The target is a bacterial MarR family transcriptional regulator: MEIDKVSLLILSILQESNATRPGTGMTLREIANEVNLSADRTYALITVSRKVWAMRDMGYVTSKLKTNKADMFYISAKGKEIREVLLSEE

The starting nanobody, numbered sequentially along its chain: QVQLQESGGGLVQTGGSLRLSCKASGRYIFLFTLAWSRQAPGKQREFVASIGIIRRRTYYSGSVKGRFTVSRDNAKETVYLQMNDLKPEDSAVYYCAAARDLGIPTDLSDYSYWGRGTQVTVSS

Backbone model:
């Protein structure tokens, strides 16, 4: 398993926020803000961003370029599946 | 494994306040939706309040909205229920519950883990 605790939190935030399709994504800043409101400690924006990018590379998160601004990120079907598998082990 | 333990129940006068706590432990407990329910004698267990992974996503039953506040502190692994303006009809055993695959459900059947409960008695 290569998905850590903060990455699972990111996937969960995307899912609970309905960031689940191209029209409903979240920016890295929005994701980091929600992580820091929900986690057991504070994480720097770059730390959260690197996890989002890594999950995009693994196919768990997808991005769409927003006109004139930051990419928007949303959870993929593969991301939903891995999240469910890892949480069911609890 | 997920474990839930309620505390803070007791006897309180009508119009009073009480704060319930639920220690909610588990490897990924901060990724669960947490909720409060209650059951009065002779009645079905009913939904009271829930709080999502995103802490601003809260839901309340109509009978408690405006009087009760749910909150969570993930560093302490604890969910709270602040109960203000208590009424005799709020008397019940209050239960803490958790679910991993829910948005913000008011359907108690979707909750997989349950605490043992804490008694709240509101006297006239």
């Amino acid at each position: 398993m290569e998905i850590d605790k903060v990455s699972l939190l990111i996937l969960s935030i995307l899912q609970e926020s309905n960031a689940t399709r191209p029209g409903t994504g979240m920016t890295l800043r929005e994701i980091a803000n929600e992580v820091n409101l929900s986690a057991d400690r504070t994480y720097a924006l770059i730390t959260v961003s690197r996890k989002v990018w890594a999950m995009r590379d693994m196919g768990y998160v997808t991005s769409k370029l927003k006109t004139n601004k930051a990419d928007m990120f949303y959870i993929s079907a593969k991301g939903k599946e891995i999240r469910e598998v890892l949480l069911s082990e609890e | 494994q997920v474990q839930l333990q309620e505390s803070g129940g007791g006897l309180v006068q009508t119009g009073g306040s009480l704060r319930l706590s639920c220690k909610a432990s588990g490897r990924y407990i901060f990724l669960f939706t947490l909720a409060w329910s209650r059951q009065a004698p002779g009645k079905q267990r009913e939904f009271v309040a829930s709080i999502g992974i995103i802490r601003r996503r809260t839901y309340y039953s109509g009978s408690v909205k405006g009087r009760f506040t749910v909150s969570r502190d993930n560093a302490k692994e604890t969910v709270y229920l602040q109960m203000n303006d208590l009424k005799p009809e709020d008397s019940a055993v209050y239960y803490c519950a958790a679910a991993r695959d829910l948005g913000i459900p008011t359907d108690l059947s979707d909750y997989s883990y349950w605490g043992r409960g804490t008694q709240v008695t509101v006297s006239s």

All structures and effects on binding described here were predicted by computer, not measured in a laboratory.

The first step, L31F/G52H/R100D, was a large predicted setback. The variant could not be placed reliably on the target. In the starting design, CDR1's Leu31 had nestled against target Leu8, Leu9 and Leu87, CDR2's Gly52 had grazed target Glu16, and CDR3's Arg100 had rested against target Leu87 and Ser88. Added bulk or the reversed charge could have been responsible. The starting design remained the template for further swaps.

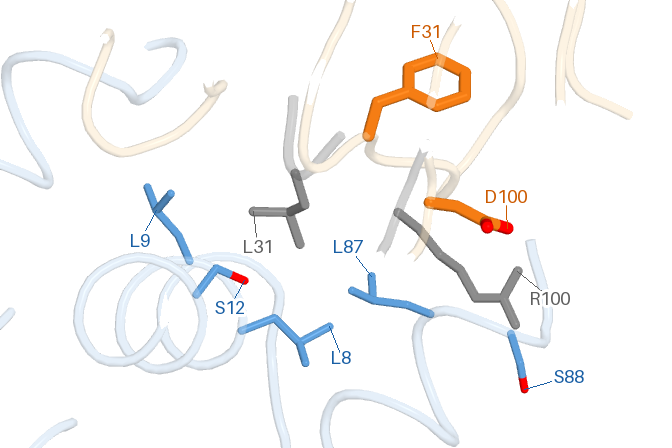
L31F and R100D overlaid on the earlier pose near target Leu8, Leu9, Leu87 and Ser88, with old side chains gray, new ones orange and target residues blue. Only one of the repeated predictions is pictured each time, with dashes for its possible hydrogen bonds; some don't hold up in repeat predictions, and the text doesn't count them.

What F32N/I104R did to predicted binding was reduce it sharply. Again no dependable pose emerged. Binder Phe32 had lain against target Glu90, while Ile104 in CDR3 had only brushed target Glu16. Both swaps made a hydrophobic side chain polar, and their effects could not be separated.

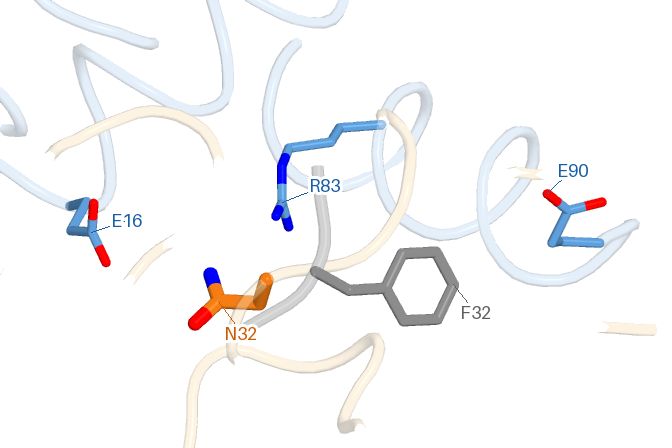
F32N overlaid on the earlier pose, with target Glu16, Arg83 and Glu90.

F30V/L31W against the template: a large predicted advantage to the template. Binder Phe30 had covered target Lys5 and Leu9, next to Leu31 on the target's leucine patch. Shrinking one side chain while enlarging its neighbor may have spoiled that fit, though the pose was too uncertain to tell.

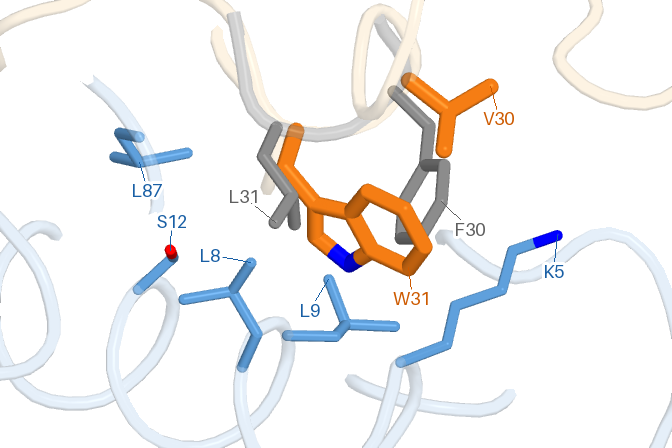
F30V and L31W with target Lys5, Leu8, Leu9 and Leu87.

Y28W/L31N/L102T was a predicted improvement and became the template. In CDR1, Trp28 kept the tyrosine's contacts with target Leu8 and Leu87 and also reached Lys5. Asn31 still touched target Leu8 and Leu87, but added hydrogen bonds to Ser12 and the Leu9 backbone, and its own backbone bonded to target Arg83. A small amide can evidently find polar partners amid a hydrophobic patch. Position 102 in CDR3 had no consistent contact before or after. This step alone could not apportion the credit.

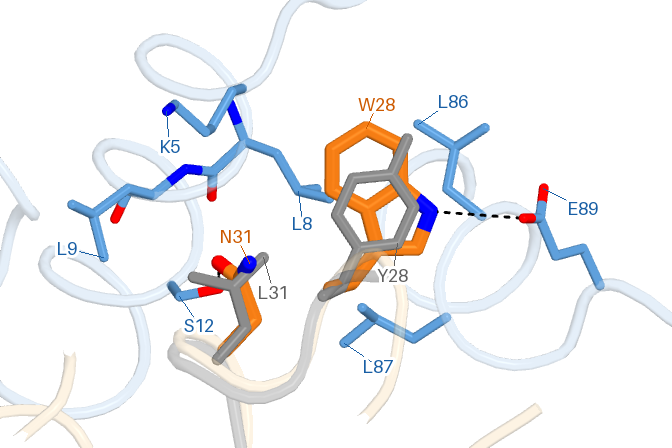
Y28W and L31N with target Lys5, Leu8, Leu9, Ser12 and Leu87.

What R57H did to predicted binding was improve it, so it was carried forward. Arg57 in CDR2 had simply leaned on target Glu16, whereas His57 both touched it and formed a hydrogen bond. The shorter ring probably presented its donor at a better distance, which mattered more than a full positive charge beside this acid.

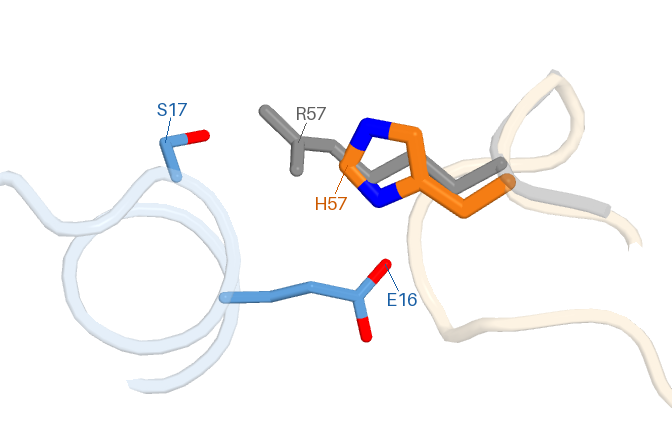
R57H with target Glu16 and Ser17.

Between F30W/R55S/R56L and the template, the predicted advantage went to the template. Trp30 kept the binder's contacts with target Lys5, Ala39 and Asp40 and added Leu9. In CDR2, however, Ser55 lost the arginine's hydrogen bond to the target's Leu37 backbone, and Leu56 gave up a salt bridge to target Glu34. Those polar losses plausibly outweighed the extra surface covered.

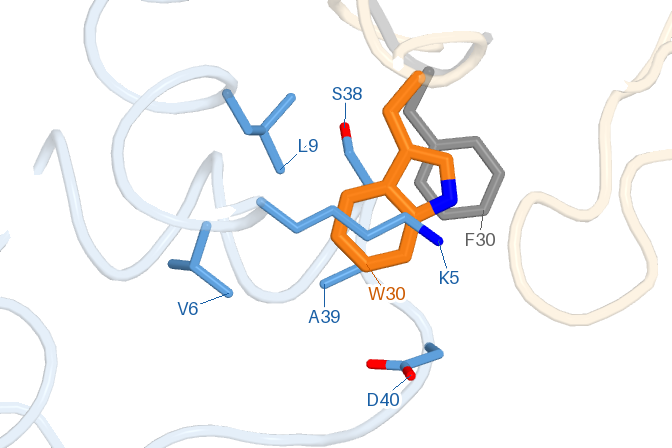
F30W with target Lys5, Leu9, Ala39 and Asp40.

R27Y/G52N/Y113W was a large predicted setback, leaving no trustworthy pose. In the template, binder Arg27 had no lasting contact, Gly52 skimmed target Glu16, and CDR3's Tyr113 skimmed target Leu87 and Glu90. Such light contacts did not explain the result, although a side chain at position 52 might have disturbed the shape of CDR2.

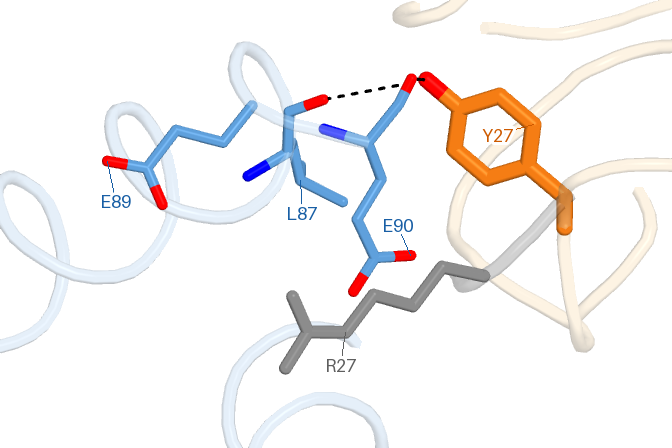
R27Y with target Leu87, Glu89 and Glu90.

N31Y/R55L cut predicted binding sharply. The variant found no settled position on the target. It had lost the binder's Asn31 amide, which bonded to target Ser12 and the Leu9 backbone, along with the Arg55 side chain that bonded to the target's Leu37 backbone. A long aromatic ring and a nonpolar leucine seemed poor substitutes.

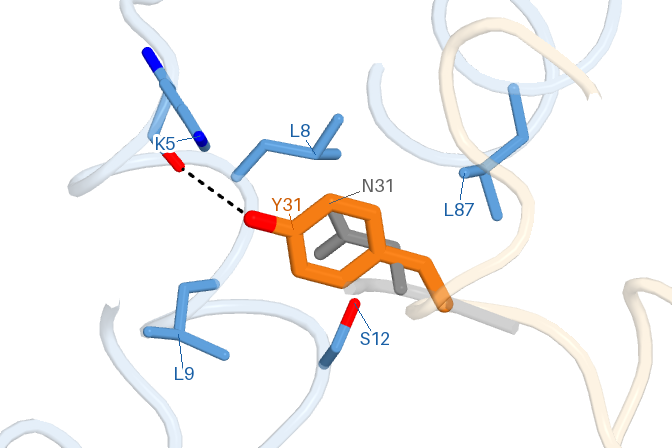
N31Y with target Leu8, Leu9, Ser12 and Leu87.

R100K against the template was a predicted tie, and the arginine stayed. Binder Lys100 preserved the salt bridge to target Glu84, the contact with Leu87 and the backbone hydrogen bond to Arg83, and it also bonded to target Ser88. Either long, positively charged side chain apparently served here.

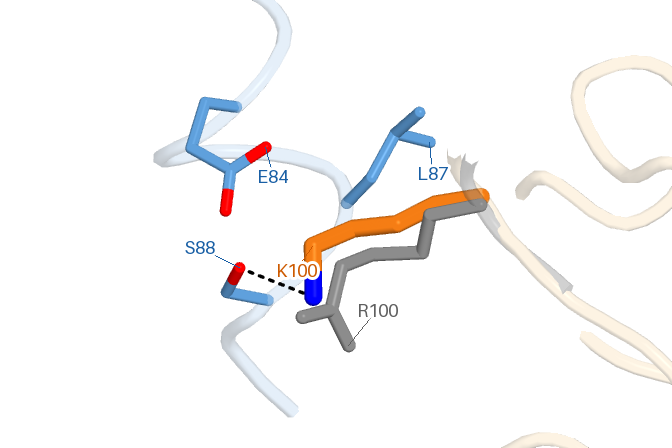
R100K with target Glu84, Leu87 and Ser88.

N31L/I104P came out as a predicted setback. Binder Leu31 settled back among target Leu8, Leu9 and Leu87, but could not make the asparagine's hydrogen bonds to Ser12 and the Leu9 backbone. Position 104 stayed clear of the target with either residue. The missing bonds were the likelier cause, though proline could also have altered CDR3.

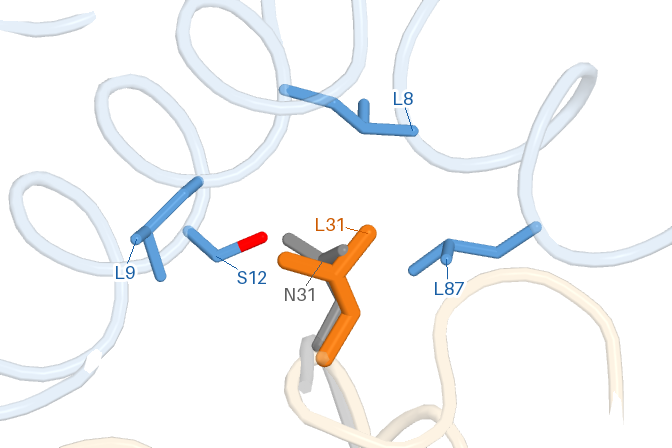
N31L with target Leu8, Leu9, Ser12 and Leu87.

What F32W did to predicted binding was reduce it. Binder Phe32 had lain against target Leu87, while Trp32 touched Glu90 instead. The larger ring thus traded a hydrophobic partner for an acidic one at the end of the target chain, probably a poorer match.

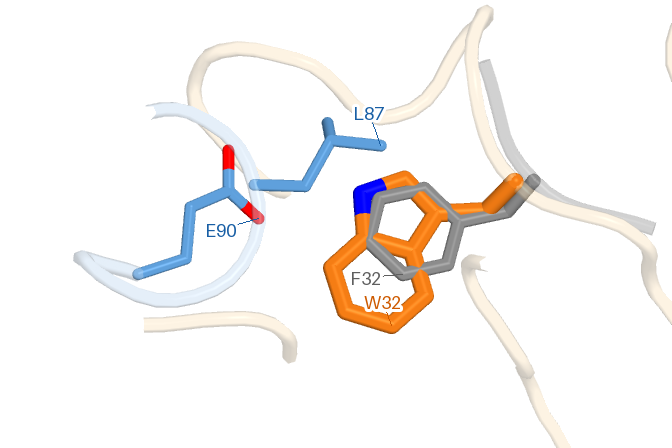
F32W with target Leu87 and Glu90.

N31W against the template: a large predicted advantage to the template. Binder Trp31 spread across target Lys5, Leu8, Leu9 and Leu87, but lost the hydrogen bonds to Ser12 and the Leu9 backbone. As a lone swap, it showed that covering more of this patch did not compensate for losing the small amide.

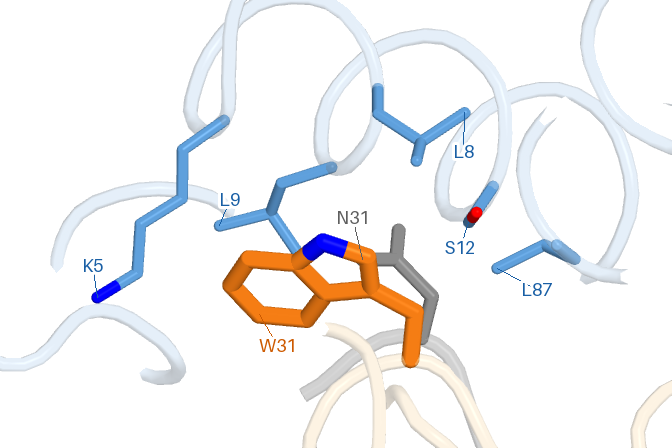
N31W with target Lys5, Leu8, Leu9, Ser12 and Leu87.

F30I/I104L was a predicted improvement and became the template. Binder Phe30 had touched target Lys5, Ala39 and Asp40, whereas Ile30 sat against Lys5 and Leu9, a natural partner for a branched hydrophobic side chain. Leu104 only grazed target Glu16. Elsewhere, binder Ile54 reached target Ile13, and Thr102 met target Gln15 and Glu16. The gain may have come from either swap, or from this wider settling of the loops.

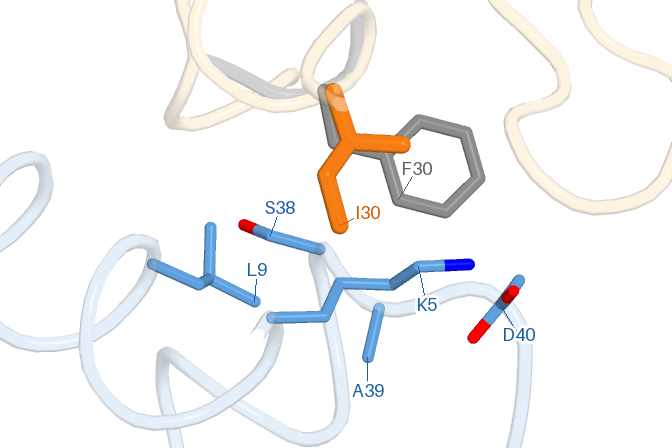
F30I with target Lys5, Leu9, Ala39 and Asp40.

G26N/F32R/R56H lowered predicted binding greatly. Binder position 26 stayed at the fringe of target Glu90. Arg32 replaced the phenyl ring's contacts with target Leu87 and Glu90 with a hydrogen bond to the Leu87 backbone, and His56 lost the salt bridge to target Glu34. Binder Arg100 also lost its bonds to target Arg83 and Glu84, suggesting that the disturbance had spread.

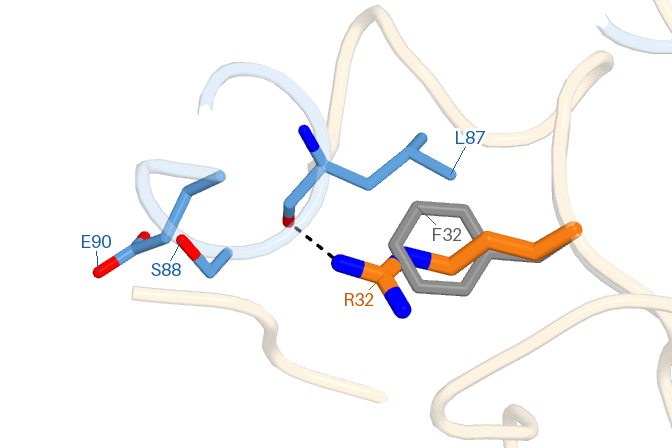
F32R with target Leu87, Ser88 and Glu90.

Between F32R/I53M and the template, the predicted advantage lay heavily with the template. This time binder Arg32 formed a salt bridge with target Glu90 as well as bonding to the Leu87 backbone. Met53 in CDR2 kept its contact with target Ser12 and spread onto Ile13 and Glu16, but lost its backbone bond to Glu16. As in the previous step, binder Asn31 slipped off target Leu87, hinting that Phe32 helped to seat CDR1.

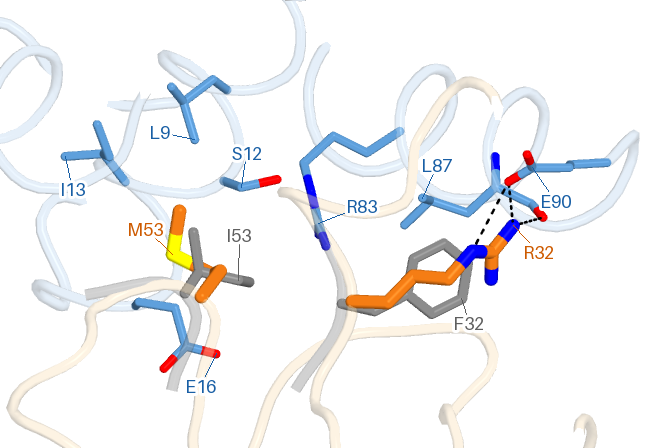
F32R and I53M with target Ser12, Ile13, Glu16, Leu87 and Glu90.

I30A/N31Q/Y113F was a large predicted setback. Binder Ala30 no longer reached target Lys5 or Leu9, and Phe113 lacked the hydroxyl that had bonded to the target's Glu90 backbone. Gln31 retained the asparagine's hydrogen bonds and added another to the target's Lys5 backbone. The losses at positions 30 and 113 offered the simpler explanation, but the longer amide may also have fitted poorly.

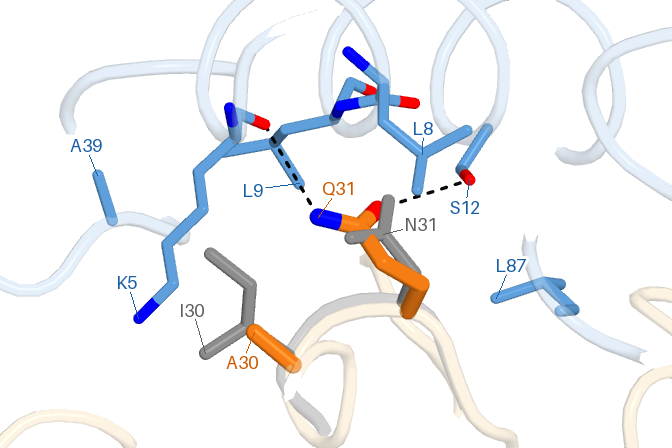
I30A and N31Q with target Lys5, Leu8, Leu9, Ser12 and Leu87.

What N31L did on its own was reduce predicted binding. Binder Leu31 touched target Leu8, Leu9 and Leu87 and kept the backbone bond to Arg83, but the side-chain bonds to Ser12 and the Leu9 backbone vanished. Binder Ile30 also left target Leu9, and Phe32 left target Leu87. With the residues so close in size, this pointed to the amide's hydrogen bonds as an anchor for the loop.

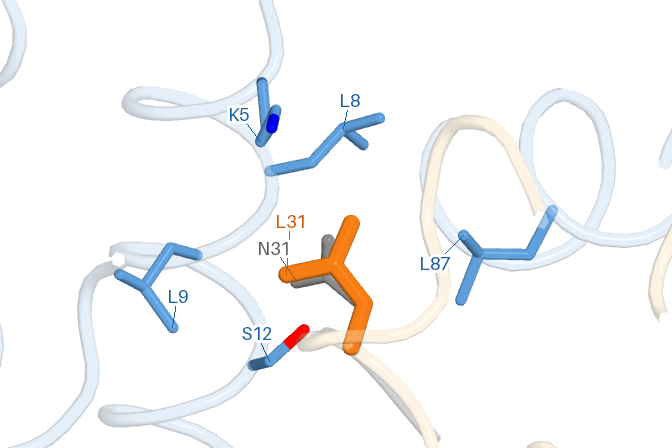
N31L with target Lys5, Leu8, Leu9, Ser12 and Leu87.

N31Y/G52I against the template: a large predicted advantage to the template. No credible pose was found. The variant put a ring where binder Asn31 had bonded to target Ser12, and a branched side chain where Gly52 had passed close to target Glu16. Every variant replacing Gly52 had lost its pose, but each carried other swaps, so a need for glycine remained an inference.

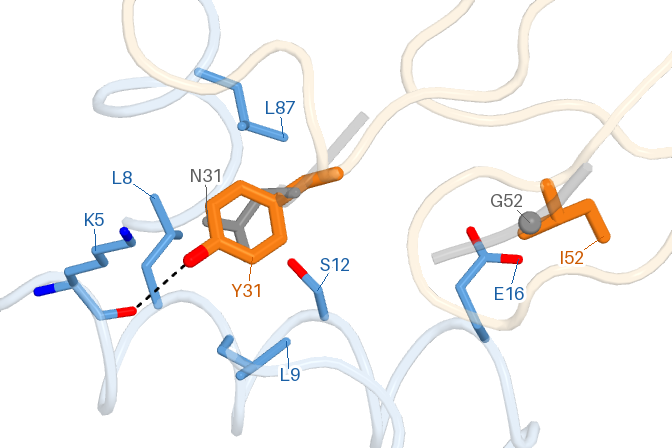
N31Y and G52I with target Leu8, Leu9, Ser12, Glu16 and Leu87.

T102S was a predicted setback. Binder Thr102 had rested against target Gln15 and Glu16, whereas Ser102 touched only Glu16. Serine keeps the hydroxyl but lacks the methyl group, which probably supplied the extra contact and may have steadied CDR3.

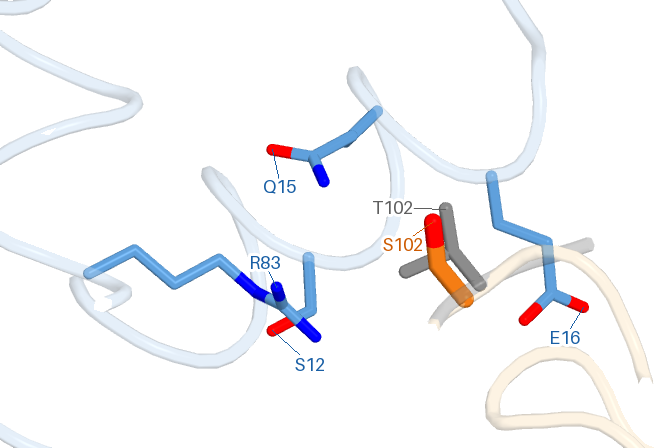
T102S with target Gln15 and Glu16.

The best design overall carried Y28W/F30I/L31N/R57H/L102T/I104L. It had a confidently modelled interface and was predicted to bind far better than the starting nanobody.

Its sequence: QVQLQESGGGLVQTGGSLRLSCKASGRWIINFTLAWSRQAPGKQREFVASIGIIRRHTYYSGSVKGRFTVSRDNAKETVYLQMNDLKPEDSAVYYCAAARDTGLPTDLSDYSYWGRGTQVTVSS

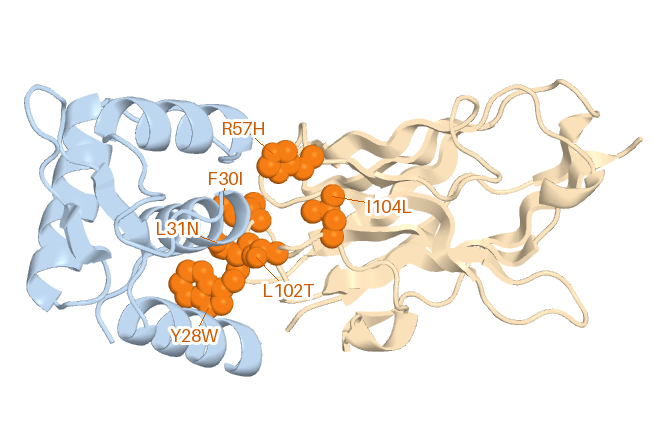
The final complex, with the target pale blue, the binder pale orange and side chains that differ from the start shown as orange spheres.

The predictions favor a binder whose CDR1 covers the target's Leu8, Leu9 and Leu87 while hydrogen bonding to Ser12 and the Leu9 backbone. The clearest preference is for a small amide, Asn, at binder position 31, with Phe at 32 against target Leu87. Trp28 and Ile30 complete this hydrophobic cover, though neither swap was tested alone.

Around that core, the predictions favor well-placed partners for the target's acids. Binder His57 bonds to target Glu16, as do the backbones of Ile53 and Ile54, while Thr102 fits against target Gln15 and Glu16. Either Arg or Lys at binder position 100 pairs with target Glu84. Binder Arg56 bridges to target Glu34, and Arg55 and Tyr113 bond to the target backbone at Leu37 and Glu90, respectively, so these look worth keeping.

The predictions argue against leucine or aromatic rings at binder position 31, tryptophan at 32 and serine at 102. Less certainly, because the swaps came in groups, they also disfavor polar residues at 32, small residues at 30, an acid at 100 and any replacement of Gly52.